Designing an antibody Fv against a bacterial DUF503 protein

The target is a bacterial DUF503 domain-containing protein. The binding site spans a helical surface and the strand beside it.

Target sequence: MVVGVCRVILNINEAFSLKEKRQVVKSIVERVKSRFNASVAEVGFNDKWKNAIIGISCVSNEAGHTDSMMANIVNFIENDGRVELVDYSTENIYVD

Starting Fv: VH: EVTLKESGPALVKPTQTLTLTCTFSGFSLSTARVRVGWIRQPPGKALEWLANILSKDVKFYNPSLKNRLTISKDTSKNQVVLTMTNMDPVDTATYYCARLYRVIMDVWGQGTMVTVSS VL: DIQMTQSPSSLSASVGDRVTITCLASEDIFNLLAWYQQKPGKAPKLLIYAADKLQSGVPSRFSGSGSGTDYTLTISSLQPEDFATYYCQQHLLVLRTFGGGTKVEIK

The helical part includes target R35, A71, N72, N75, F76, E78 and N79, and the strand contributes E84 to Y88. Binder residues are marked VH or VL and numbered sequentially along each chain. All structures and outcomes here are computed predictions, and none has been checked by experiment.

1. VL H91Y replaces a CDR-L3 histidine that hydrogen-bonds to target N79 and also makes backbone hydrogen bonds with N75 and N79. By the model's reckoning, the mutant is a far weaker binder than the starting design. It has no reliable pose, perhaps because tyrosine is too large for this polar spot.

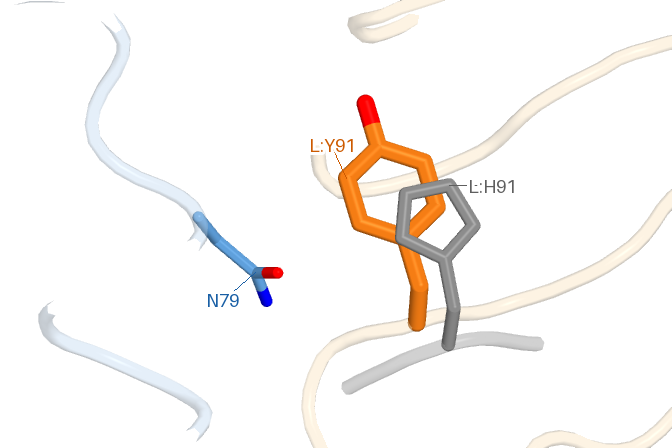
VL H91Y beside target N79, with the old side chain gray, the new one orange and the target blue. The close-ups each come from a single predicted structure, whose polar contacts are dashed; some don't hold up in repeat predictions, and the text doesn't count them.

2. VL H91R/L93W changes that histidine along with a leucine resting on target N72. The mutant shows sharply reduced predicted binding. The model cannot place it with confidence; both replacements are bulkier, and either could be responsible.

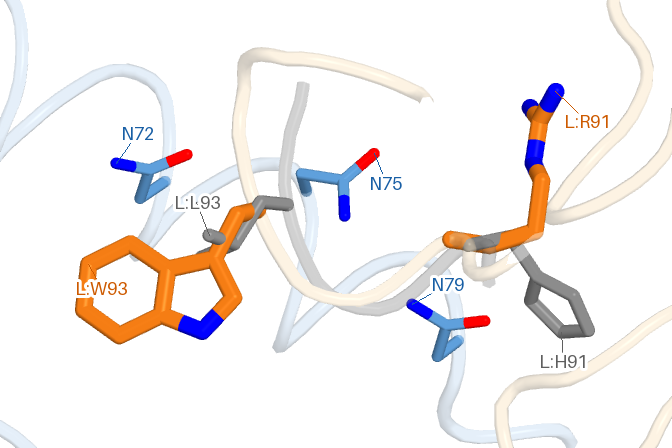
VL H91R/L93W laid onto the earlier pose, with target N72, N75 and N79.

3. VL L32S shrinks a CDR-L1 residue lying against target N79. The change seems to do little to predicted binding, so the starting design remains the running best. Serine hydrogen-bonds to N79, plausibly making up for the lost packing.

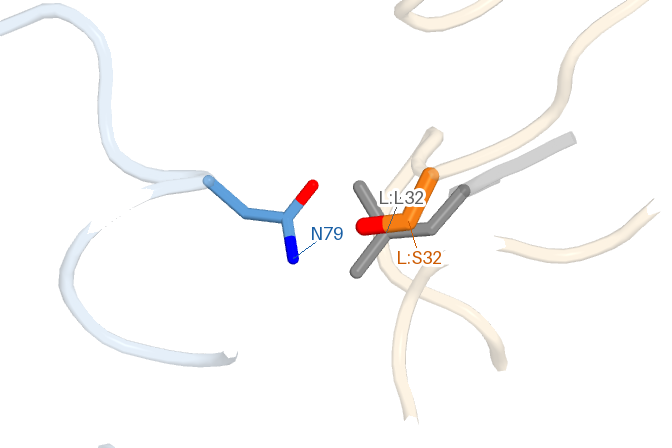
VL L32S beside target N79.

4. VL V94Q alters a valine that sits against target A71 and N75 and forms a backbone hydrogen bond with N72. The mutant is predicted to bind less avidly than the running best. No clear pose emerges, but a longer, polar side chain may fit poorly so close to the helix.

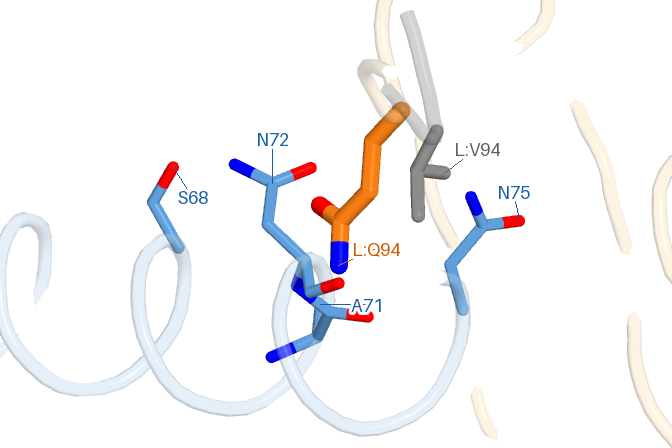
VL V94Q laid onto the earlier pose, with target S68, A71, N72 and N75.

5. VH L100I/VL F30Y changes a CDR-H3 leucine with no lasting target contact and a CDR-L1 ring resting on target R35. The modeled complex suggests that the pair tightens binding, and this mutant becomes the running best. Tyrosine keeps the R35 contact, isoleucine still has no steady partner, and VH A32 now meets target Y88. A subtle shift of the loops is possible, but neither mutation can be credited alone.

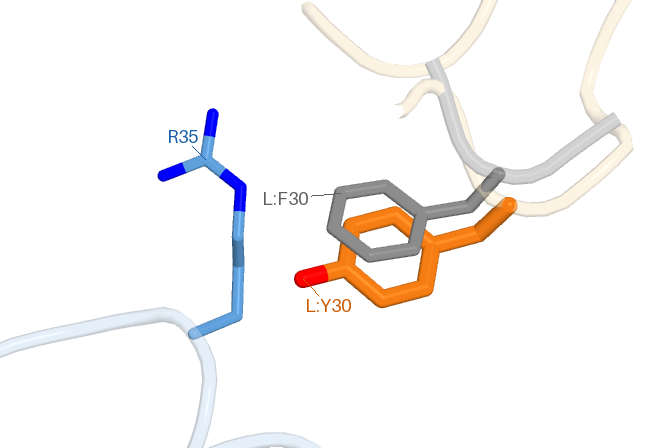
VL F30Y beside target R35.

6. VH R102K swaps a CDR-H3 arginine that, in the running best, hydrogen-bonds to the backbone of target V83. By the model's reckoning, the mutant is a stronger binder, and it is carried forward. Lysine keeps the positive charge but only grazes target E78, so the contacts do not explain the gain.

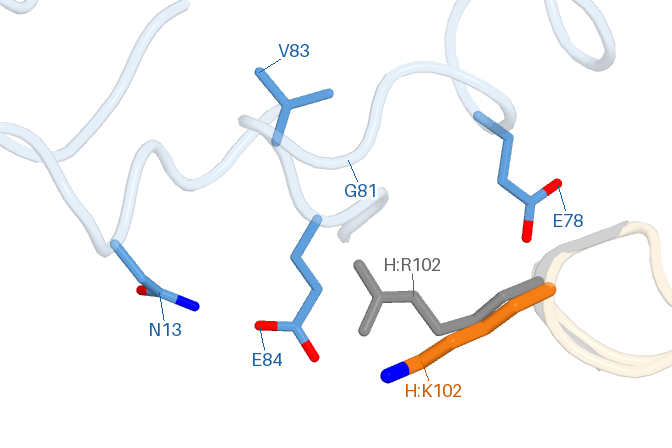
VH R102K with target N13, E78, G81, V83 and E84.

7. VL V94L enlarges the valine now nestled against target A71, N72 and N75. The mutant shows reduced binding in the model. Leucine retains the backbone hydrogen bond with N72 but loses the packing there, and VH A32 loses contact with target L85. Since glutamine also fares worse, size or shape probably matters here beyond hydrophobicity.

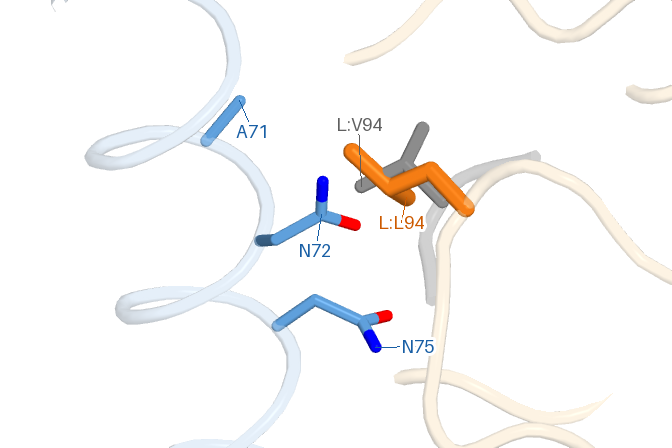
VL V94L with target A71, N72 and N75.

8. VH V103Y puts a ring where a CDR-H3 valine contacts target N75, E78 and N79. The change seems to hurt predicted binding. Tyrosine touches E78 and N79 but loses N75, suggesting that a compact side chain sits better against this helix.

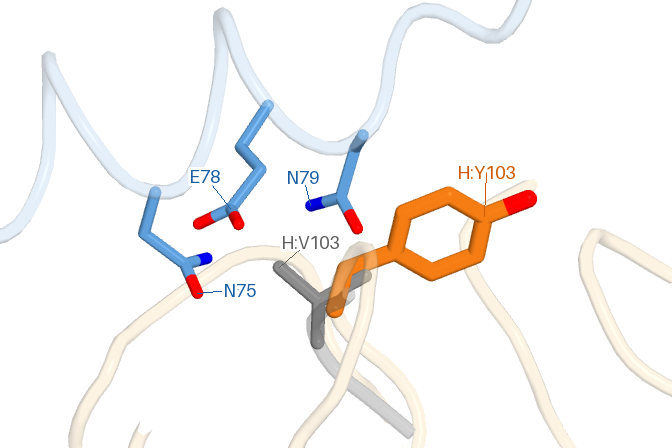
VH V103Y with target N75, E78 and N79.

9. VL L32Q replaces the leucine lying against target N79. The mutant is expected to bind less avidly than the running best. Glutamine still touches N79 but lacks the hydrogen bond that serine makes, so it may partly bury a polar group without compensation.

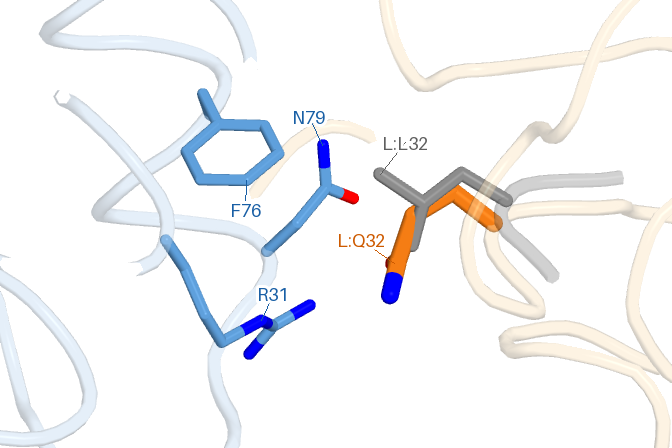
VL L32Q with target R31, F76 and N79.

10. VL L95K puts a charge in place of a CDR-L3 leucine that only brushes target N72. The model suggests that this greatly loosens binding. There is no dependable pose, and so slight a contact cannot explain the drop. The leucine may instead support the loop or the pairing of VH with VL.

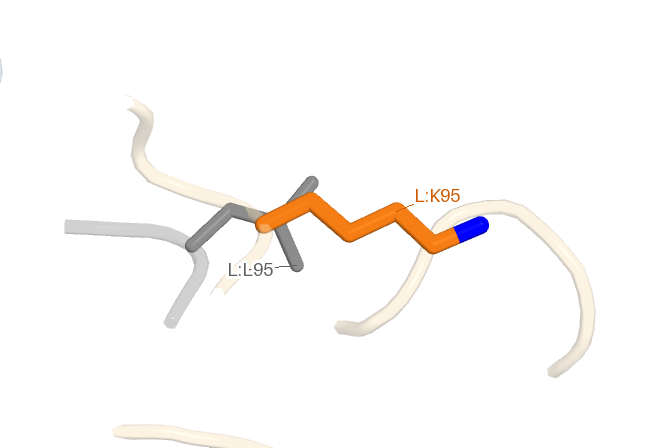
VL L95K laid onto the earlier pose, with no target residue near enough to draw.

11. VL H91Y is now made in the current running best, where histidine still hydrogen-bonds with target N75 and N79. By the model's reckoning, the mutant is a far weaker binder. Its pose is again uncertain, suggesting that the mutations adopted elsewhere make no room for tyrosine.

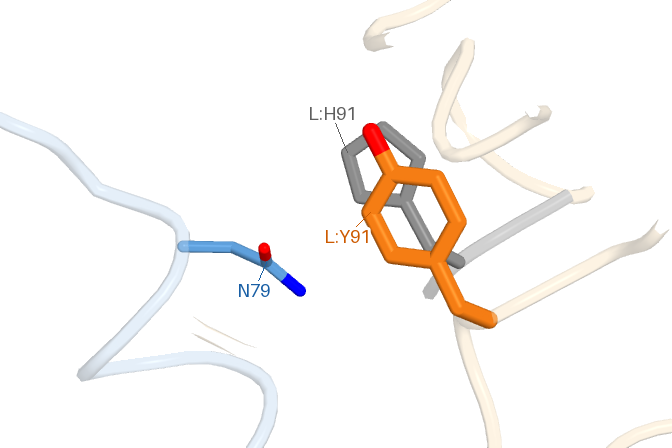
VL H91Y beside target N79.

12. VL L92N changes a leucine that leans on target F76 and forms a backbone hydrogen bond with N75. The mutant shows greatly reduced predicted binding. The model finds no convincing placement. Asparagine is close to leucine in size but polar, so lost hydrophobic contact with F76 is a likely cause.

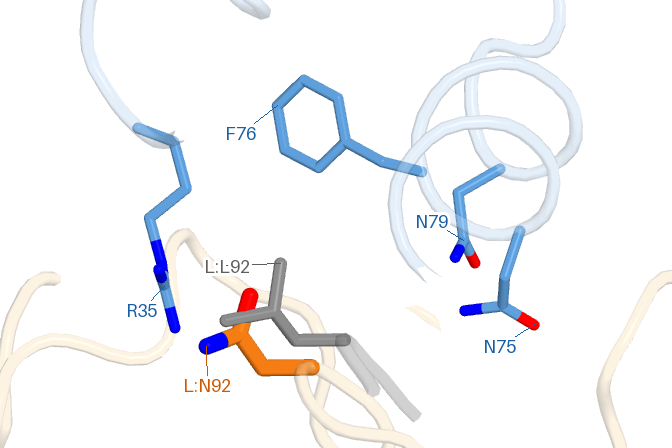
VL L92N laid onto the earlier pose, with target R35, N75, F76 and N79.

13. VL Y30L removes the ring resting on target R35. The change seems to leave predicted binding about the same, and tyrosine stays. The new leucine meets target F76 instead, while VL L92 picks up target R35 and VL L93 loses target N72. These exchanges may roughly cancel.

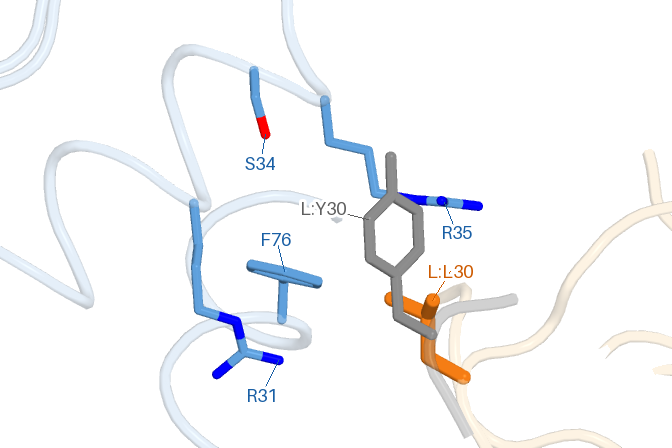
VL Y30L with target R31, S34, R35 and F76.

14. VH R35G/V103I changes a CDR-H1 arginine salt-bridged to target E78 and the valine against target N75, E78 and N79. The mutant is predicted to bind less avidly than the running best. Isoleucine keeps the valine's contacts, but glycine loses the bridge. VH A32 also lets go of target L85 and Y88, and VH R33 loses its salt bridge to target E84. Removing the arginine looks the likelier cause, though neither mutation is tested alone.

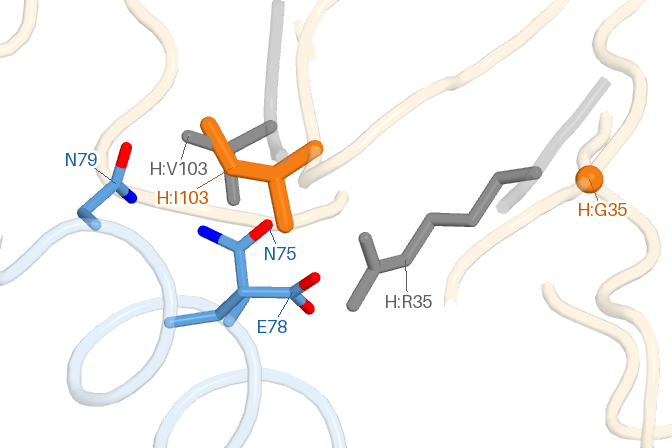
VH R35G/V103I with target N75, E78 and N79.

15. VH L54D replaces a CDR-H2 leucine in only glancing contact with target Y88. The modeled complex suggests that this tightens binding, and the mutation is kept. Aspartate hydrogen-bonds to Y88, and VH R33 gains packing against target L85. Turning a marginal hydrophobic contact into a specific polar one probably accounts for the gain.

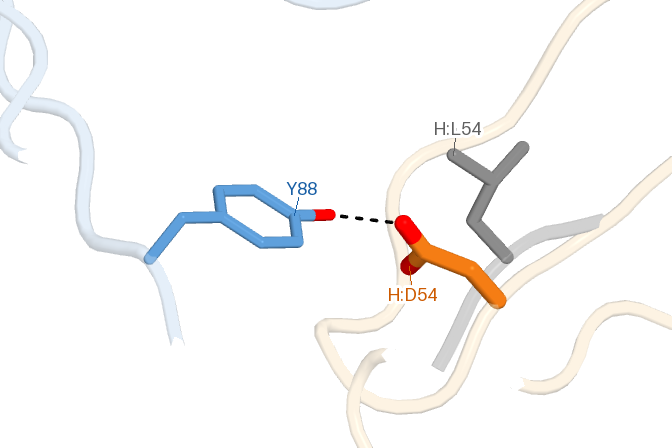
VH L54D beside target Y88.

The best design overall is mutant 15, carrying VH L54D/L100I/R102K and VL F30Y. It is predicted to bind far better than the starting design, with a confidently modeled interface.

Final Fv: VH: EVTLKESGPALVKPTQTLTLTCTFSGFSLSTARVRVGWIRQPPGKALEWLANIDSKDVKFYNPSLKNRLTISKDTSKNQVVLTMTNMDPVDTATYYCARIYKVIMDVWGQGTMVTVSS VL: DIQMTQSPSSLSASVGDRVTITCLASEDIYNLLAWYQQKPGKAPKLLIYAADKLQSGVPSRFSGSGSGTDYTLTISSLQPEDFATYYCQQHLLVLRTFGGGTKVEIK

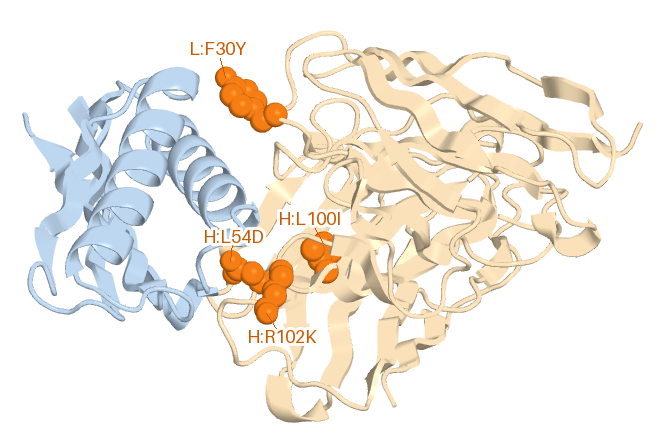
The final complex, with the target pale blue, the binder pale orange and side chains that differ from the start as orange spheres.

On the target's helical surface, the predictions favor a close-fitting CDR-L3 that hydrogen-bonds with target N72, N75 and N79. That means histidine at VL 91, a hydrophobic leucine at VL 92 against target F76, and a compact valine at VL 94, with VL L95 retained. VL R96 also bonds to target N75, though it is never varied. Nearby, VH 103 suits valine better than tyrosine, VL 32 accepts leucine or serine, and VL 30 tolerates a ring or leucine.

Toward the strand, the favored design is more polar. VH R35, R33 and K56 pair with target E78, E84 and D87 respectively, aspartate at VH 54 hydrogen-bonds to target Y88, and lysine is preferred to arginine at VH 102. The predictions argue against added bulk at VL 91 or 94, a ring at VH 103, glutamine at VL 32, asparagine at VL 92, lysine at VL 95 and, more tentatively, giving up the salt bridge to target E78.